Biochemist: The target is a DNA-binding NarL/FixJ family response regulator from Herbihabitans rhizosphaerae.

Target sequence: MTCSGRRAAIRSSTLPITVAMRNDLLRGGLEKMLDALGMTEVASRRDLRGGLDTARGRSVLIARLAEVDGATVADLRAAVRAGMRVLLLVADGDLELVEPGWVLDGVGYLGVDDLDERALHNALCGTDGASSLPSGLARWLPAILRQRATAASAAPRLTPRERQVLALLVEGLSNKQIARRLRISEHGAKRLVANILAKLDCPNRTLAVARAVRDGVV

Starting minibinder: GSLSLTYRDPKTGKRARIFITWSSKSPEITLDLVDEKGKTKRVKLLKDASPDEMDDAVLDFLA

In silico complex, binder last:
């Protein structure tokens, strides 16, 4: 059974939907698209935890991959096994924030860059594992996550100085500003930032900051 | 559509940034690979490429 534009494949009044994510703009955009599709039973929550606490067994949970972590991954798996349909939005960079050991089997994926009413409608059909991602990419993502899980288990802890620098990165300070705040050379600040990136297994400071904020490291 | 991610070869620890792009107008996806030294390569694969084909493209670049 496929959802290829048949309006009858999704009855707007028969499917409870919870939209749960921190990003207000994306959450609002999804609410608007769901309204345009005629979905009348939509609940919104400001984060994944709230969505998991609210969503009921045979409903749809729309959430963002970037918010999935160790505290929520087991609950997501249990919800899927209990019949909840889970649709994870995937944005640029989201996979670099995914932690080891996460279970993604049985969930749908929808790329944020390709998100529109038709893509959302097709994903909500649920009959073919629908997603805005090419099928090859959708099959590849779990393998990447397993590979990253293996690598991440060996990450060393940050020193007190490195935690201090990470906190300043989260505040948005440049290497020059960090150097000034800590009374060290700009070269020394750059080295500390590079050490932090290496220890966190992050390719750039933007991802290190996002990870630190999400995980509450600082 | 697009995504970016970091891929790591567990045997060597070498990493690539991968910029993945696709559109409804093409049967292919494009992988733009960048290693830690700034070397780049563009690979095109079919949208239904297997995980092994995806892995091979990146691991060959990192080799």
């Amino acid at each position: 059974m496929t959802c290829s534009g048949r309006r009858a494949a999704i009855r707007s009044s028969t499917l409870p939907i919870t939209v749960a994510m921190r990003n207000d703009l994306l959450r609002g955009g999804l609410e608007k698209m769901l309204d345009a599709l005629g979905m009348t039973e939509v609940a919104s929550r400001r984060d994944l935890r709230g969505g998991l606490d609210t969503a009921r067994g045979r409903s749809v949970l729309i959430a963002r991959l970037a918010e999935v972590d160790g505290a929520t991954v087991a609950d997501l798996r249990a919800a899927v096994r209990a019949g909840m349909r889970v649709l994870l939005l995937v944005a640029d960079g989201d996979l670099e924030l995914v932690e080891p050991g996460w279970v993604l089997d049985g969930v749908g994926y929808l790329g944020v860059d390709d998100l529109d009413e038709r893509a959302l409608h097709n994903a909500l059909c649920g009959t073919d594992g629908a997603s805005s991602l090419p099928s090859g990419l959708a099959r590849w993502l779990p393998a990447i996550l397993r590979q990253r899980a293996t690598a991440a288990s060996a990450a060393p802890r940050l020193t007190p100085r490195e935690r201090q620098v990470l906190a300043l990165l989260v505040e948005g300070l440049s290497n020059k500003q960090i150097a000034r705040r800590l009374r060290i050379s700009e070269h020394g600040a750059k080295r500390l930032v590079a050490n932090i990136l290496a220890k966190l297994d992050c390719p750039n400071r933007t991802l290190a900051v996002a990870r630190a904020v999400r995980d509450g490291v600082v | 559509g697009s995504l970016s991610l970091t891929y790591r070869d567990p045997k060597t620890g070498k990493r690539a940034r991968i910029f993945i792009t696709w559109s409804s107008k093409s049967p292919e996806i494009t992988l733009d690979l960048v290693d830690e030294k700034g070397k780049t390569k563009r690979v095109k694969l079919l949208k239904d490429a297997s995980p092994d084909e995806m892995d091979d493209a990146v691991l060959d670049f990192l080799a």

Structural biologist: All structures and binding outcomes here are predictions, untested by experiment.

Biochemist: In the binder's first strand, Gly1's backbone hydrogen-bonds to target Asp114, and Leu5 touches target Leu95 and Ile144. With Gly1Gln and Leu5Val, would binding remain the same?

Structural biologist: No, predicted binding decreases, and no reliable pose emerges. Valine may reach less far, or the strand may need glycine's flexibility.

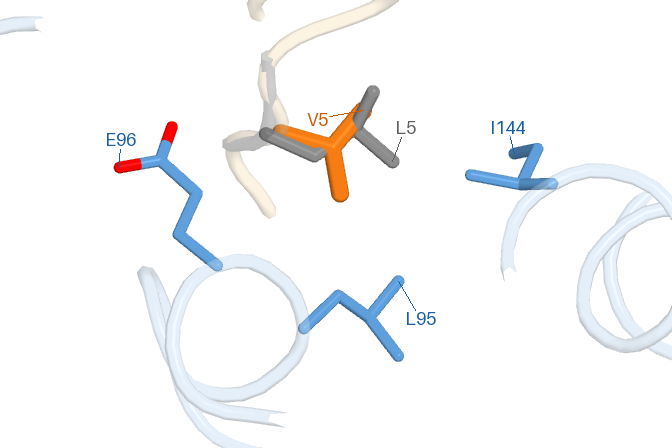
Leu5Val beside target Leu95 and Ile144, with the old side chain gray, the new orange and target residues blue. Dashes in these pictures mark polar contacts in a single prediction; some don't hold up in repeat predictions, and the text doesn't count them.

Biochemist: Binder Arg8 touches target Ala151 and makes a backbone hydrogen bond to Gln147, while binder Arg15 has no steady partner. Would Arg8Ala with Arg15Leu lose grip?

Structural biologist: Yes, the modelled grip loosens, leaving the placement uncertain. Alanine may be too short to keep the Ala151 contact.

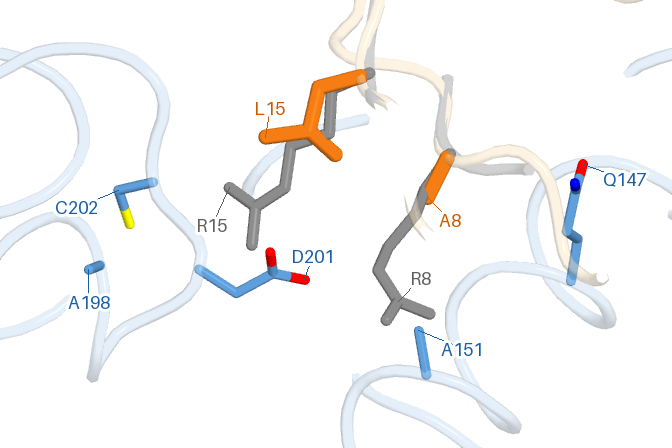
Arg8Ala and Arg15Leu with target Gln147, Ala151 and Asp201.

Biochemist: Binder loop residue Pro10 grazes target Gln147, and second-strand Ile20 meets target Leu137. True or false: Pro10Glu with Ile20Met binds about as well as the parent sequence?

Structural biologist: True, as predicted, so the parent sequence stays. Glu10 rests against target Gln147, and Met20 reaches target Trp140 as well as Leu137, but these contacts apparently add little.

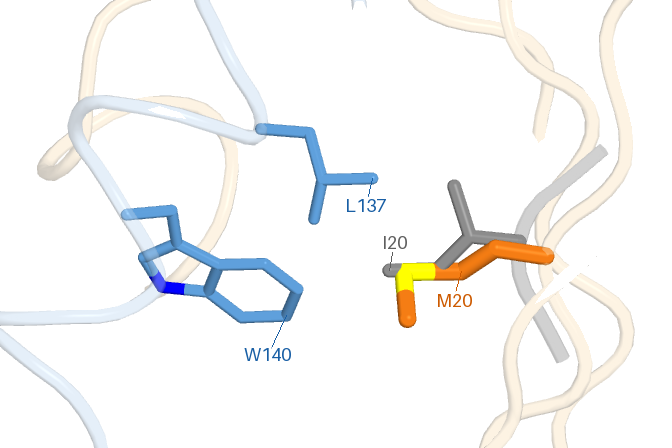
Ile20Met with target Leu137 and Trp140.

Biochemist: The binder's first-strand Ser4 hydrogen-bonds to target Asp92, and its second-strand Phe19 lacks a steady contact. Do Ser4Pro and Phe19Leu strengthen or weaken binding?

Structural biologist: They are predicted to strengthen it greatly, and this mutant becomes the parent sequence. Pro4 nestles against target Val90 and Asp92, and Leu19 against target Asp114. Binder Ser2 gains hydrogen bonds to target Gly111 and Asp114, and binder Leu5 reaches target Trp140, though binder Arg8 loses its backbone bond. The first strand may sit better, but neither edit can be credited alone.

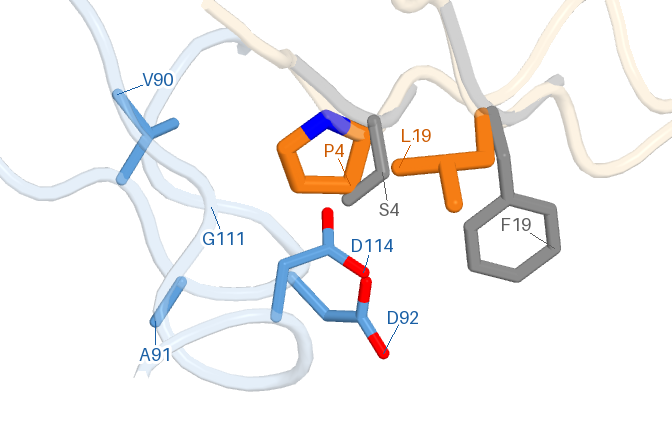
Ser4Pro and Phe19Leu with target Val90, Asp92 and Asp114.

Biochemist: The binder's third-strand Ile29 touches target Pro134 and Leu137. Its loop residue Lys47 also touches Pro134 and bonds backbone to backbone with target Gly136. Could Ile29Val with Lys47Met weaken the interaction?

Structural biologist: Yes, predicted binding falls sharply, with no dependable pose. Trimming isoleucine may loosen the nonpolar packing, though replacing lysine could also matter.

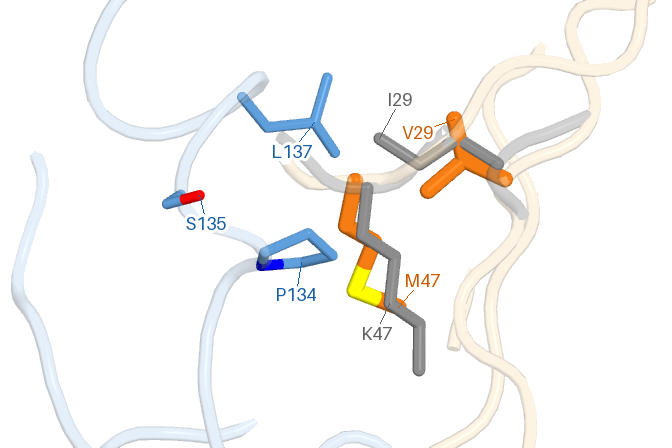
Ile29Val and Lys47Met with target Pro134 and Leu137.

Biochemist: Binder Leu19 lies against target Asp114, and binder loop residue Asp48 makes a backbone hydrogen bond to target Arg139. Would Leu19Glu and Asp48Gln leave binding unchanged?

Structural biologist: No, computed binding drops steeply, and the arrangement is unresolved. Glutamate may repel target Asp114, while glutamine removes a negative charge near Arg139.

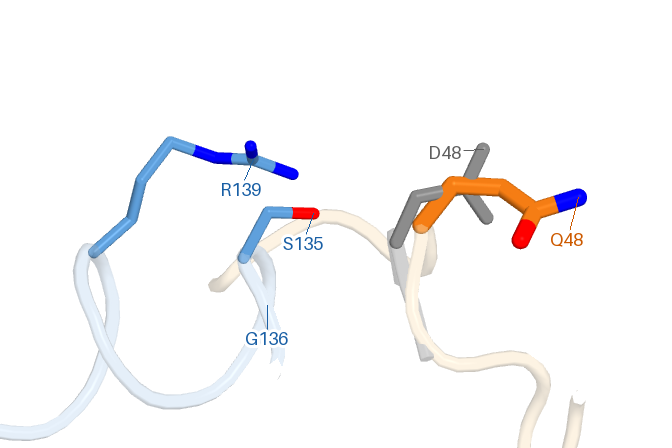
Asp48Gln with target Gly136 and Arg139.

Biochemist: Met54, in the binder's helix, touches target Gly136 and Trp140. Would Met54Gln, with Leu19Gln at the target Asp114 contact, lose grip?

Structural biologist: Yes, the predicted grip is far looser, without a trustworthy pose. Both edits put polar amides in place of nonpolar side chains, which probably spoils their fit.

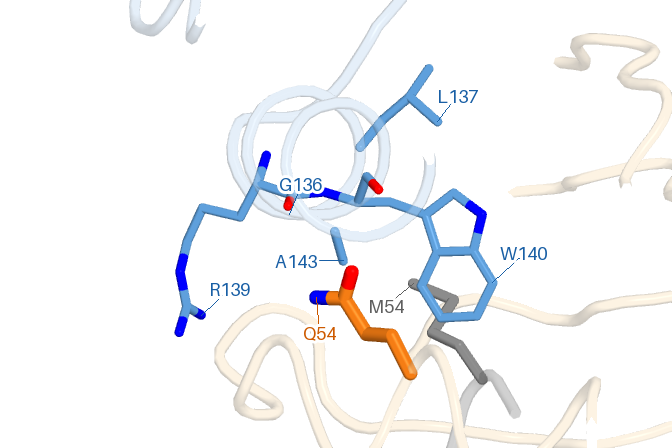
Met54Gln with target Gly136, Leu137 and Trp140.

Biochemist: Asp48Thr and Met54Leu change the binder residues facing target Arg139, Gly136 and Trp140. True or false: this mutant roughly matches the parent sequence?

Structural biologist: False; it is predicted to bind far worse and cannot be placed reliably. Leucine is still nonpolar, so methionine's shape may matter, unless losing Asp48 is responsible.

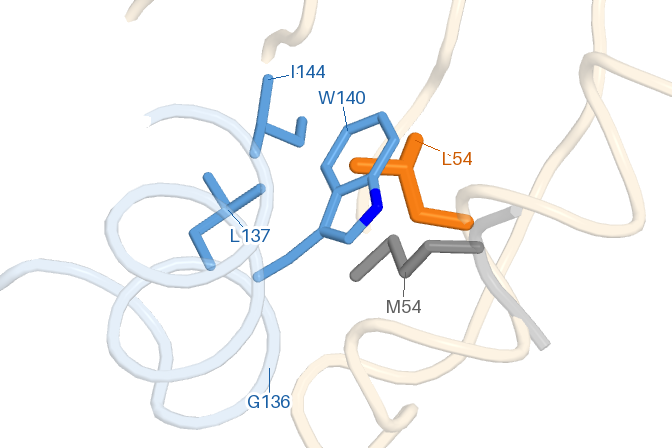
Met54Leu with target Gly136, Leu137 and Trp140.

Biochemist: The binder's first-strand Leu3 sits against target Val90 and Tyr109, and its second-strand Arg17 brushes target Asp92. Do Leu3Asp and Arg17His strengthen or weaken binding?

Structural biologist: They are predicted to weaken it greatly. No clear pose emerges, but burying a charge against that hydrophobic patch is probably costly.

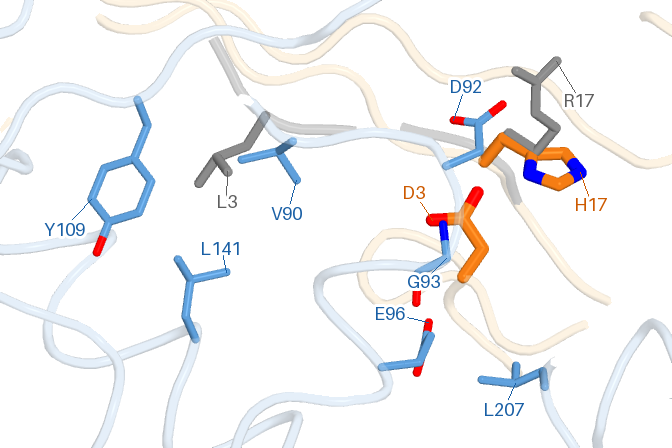
Leu3Asp and Arg17His with target Val90, Asp92 and Tyr109.

Biochemist: In the parent sequence, second-strand Arg15 now forms a salt bridge with target Asp201, and binder Asp48 still bonds to target Arg139. Could Arg15Tyr with Asp48Pro weaken the interaction?

Structural biologist: Yes, the modelled interaction is much weaker, its geometry uncertain. Tyrosine cannot keep the salt bridge, and proline may distort the loop.

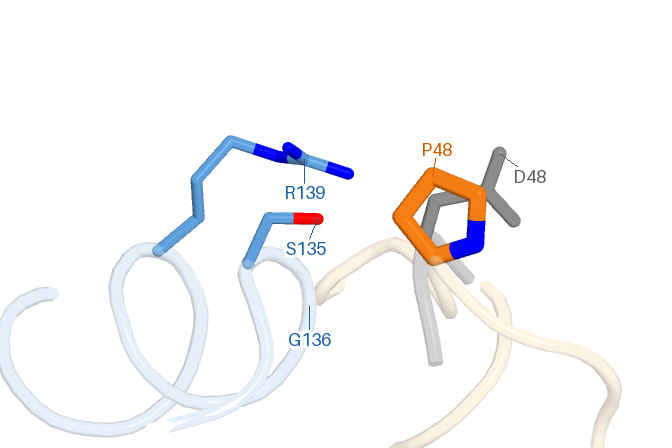
Asp48Pro with target Gly136 and Arg139.

Biochemist: If Asp48Glu, beside target Arg139, and Met54Asp, at the contact with target Gly136 and Trp140, were the only differences, would binding hold steady?

Structural biologist: No, expected binding decreases greatly, with no settled pose. Short, charged aspartate probably cannot replace methionine's packing. Binder position 48 keeps its charge, but its separate effect is unknown.

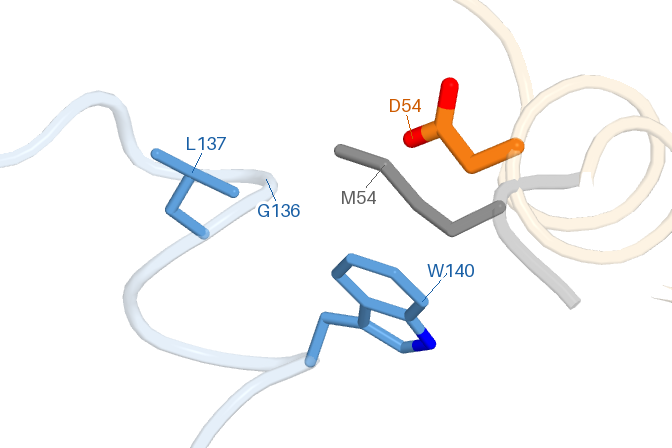
Met54Asp with target Gly136, Leu137 and Trp140.

Biochemist: The binder's second-strand Trp22 touches target Tyr109, Leu133, Pro134 and Leu137, and hydrogen-bonds to the target's Ser132 backbone. Would Trp22Val, with Arg15Met at the bridge to target Asp201, lose grip?

Structural biologist: Yes, its computed grip loosens drastically, with no convincing placement. Valine probably leaves much of tryptophan's space empty, and neither new side chain can keep its predecessor's polar bond.

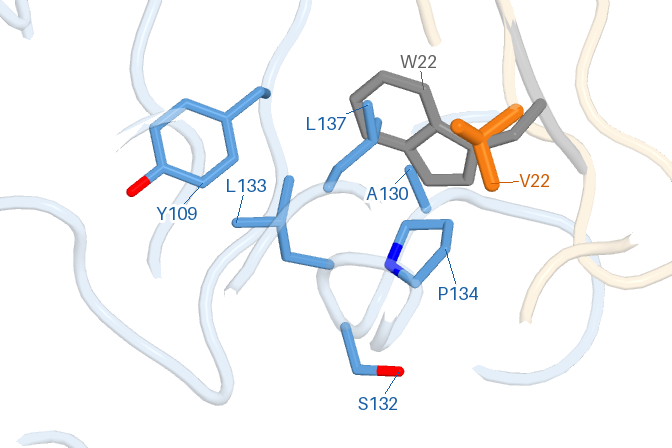
Trp22Val with target Tyr109, Leu133, Pro134 and Leu137.

Biochemist: Binder Leu5 touches target Trp140, and binder Lys47 meets target Pro134 and Gly136. True or false: Leu5Val with Lys47Trp binds about as well as the parent sequence?

Structural biologist: False; predicted binding is far worse, and the contacts are unclear. Valine may again fall short, or bulky tryptophan may crowd the loop.

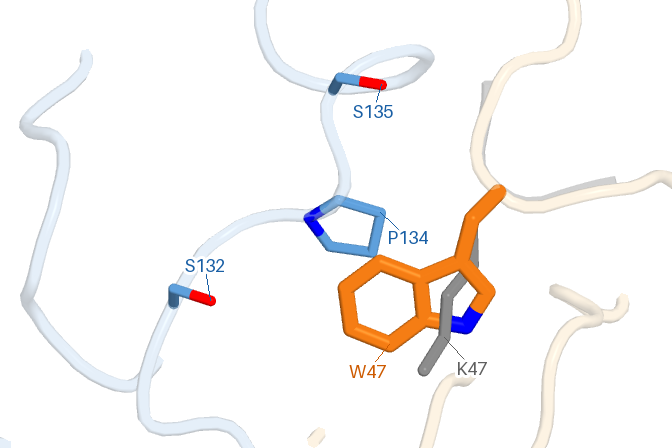
Lys47Trp with target Ser132, Pro134 and Ser135.

Biochemist: The binder's first-strand Thr6 makes a backbone hydrogen bond to target Arg148, while its Arg17 only skims target Asp92. Do Thr6Leu and Arg17Lys strengthen or weaken binding?

Structural biologist: They are predicted to strengthen it, and both enter the parent sequence. Leu6 keeps the backbone bond, and Lys17 forms a salt bridge with target Asp92. That pairing plausibly helps, although leucine may contribute too.

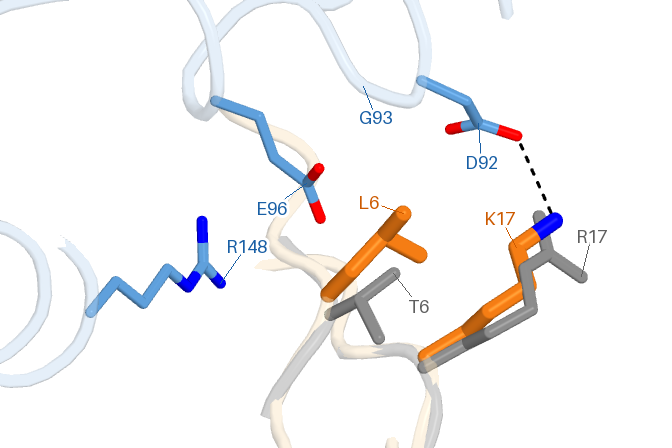
Thr6Leu and Arg17Lys with target Asp92 and Arg148.

Biochemist: Binder Leu3 covers target Val90 and Tyr109, and binder loop residue Ala49 bonds through its backbone to target Arg139. Could Leu3Asn with Ala49Asp weaken the interaction?

Structural biologist: Yes, the prediction is much weaker, with no credible pose. Like aspartate, asparagine probably suits that hydrophobic patch poorly, though the loop edit may share the blame.

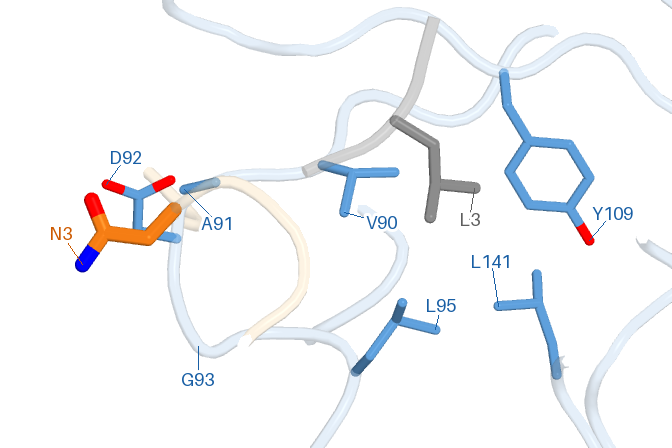
Leu3Asn with target Val90 and Tyr109.

Biochemist: Binder Leu6 bonds to target Arg148, and neighbouring Tyr7 leans on target Trp140 and Ile144. With Leu6Pro and Tyr7Trp, would binding remain the same?

Structural biologist: No, predicted binding decreases. Pro6 keeps the backbone bond and also touches target Glu96, while Trp7 retains tyrosine's partners, so the contacts don't explain the loss.

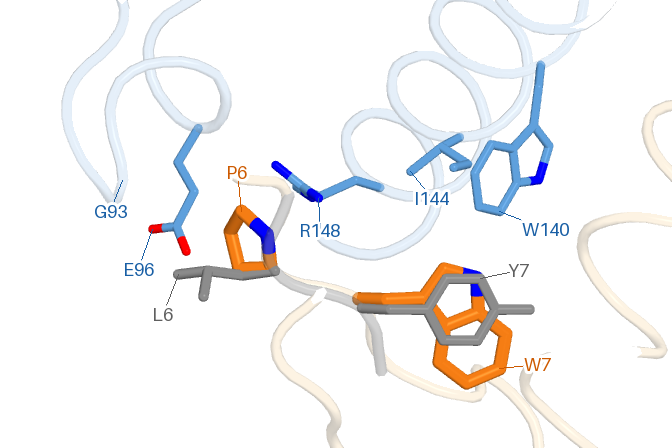
Leu6Pro and Tyr7Trp with target Glu96, Trp140, Ile144 and Arg148.

Biochemist: Which design comes out best overall?

Structural biologist: The one carrying Ser4Pro, Thr6Leu, Arg17Lys and Phe19Leu, confidently placed and predicted to bind far better than the start: GSLPLLYRDPKTGKRAKILITWSSKSPEITLDLVDEKGKTKRVKLLKDASPDEMDDAVLDFLA

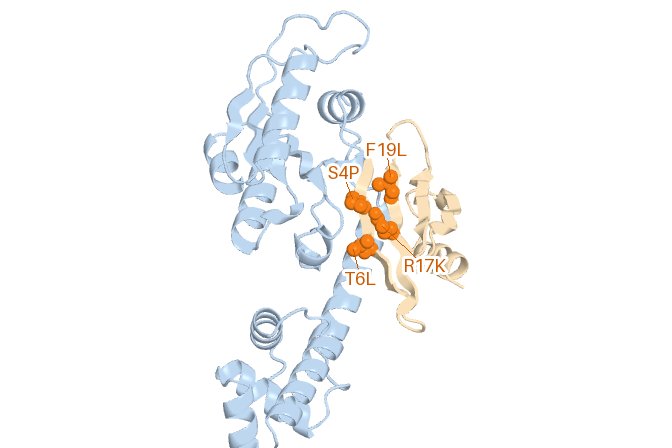
The final complex, target pale blue and binder pale orange, with side chains that differ from the start as orange spheres.

Biochemist: What does this target want from a binder?

Structural biologist: The predictions favor nonpolar side chains over two areas. Binder Leu3 and Pro4 cover the patch around target Val90 and Tyr109. Binder Leu5, Tyr7, Trp22, Ile29 and Met54 cover the surface including target Pro134, Leu137 and Trp140, where binder position 20 seems to accept isoleucine or methionine.

Around these, they favor binder Ser2 hydrogen-bonding to the target's strand, Leu19 against target Asp114, Lys17 pairing with target Asp92, and the binder's Lys47–Ala49 loop offering its backbone to target Gly136 and Arg139.

They disfavor polar replacements at binder positions 3, 19 and 54, smaller side chains at 5, 22 and 29, and changes to that loop; even leucine at 54 is suspect. Because the edits come in pairs, each single-position preference remains an inference.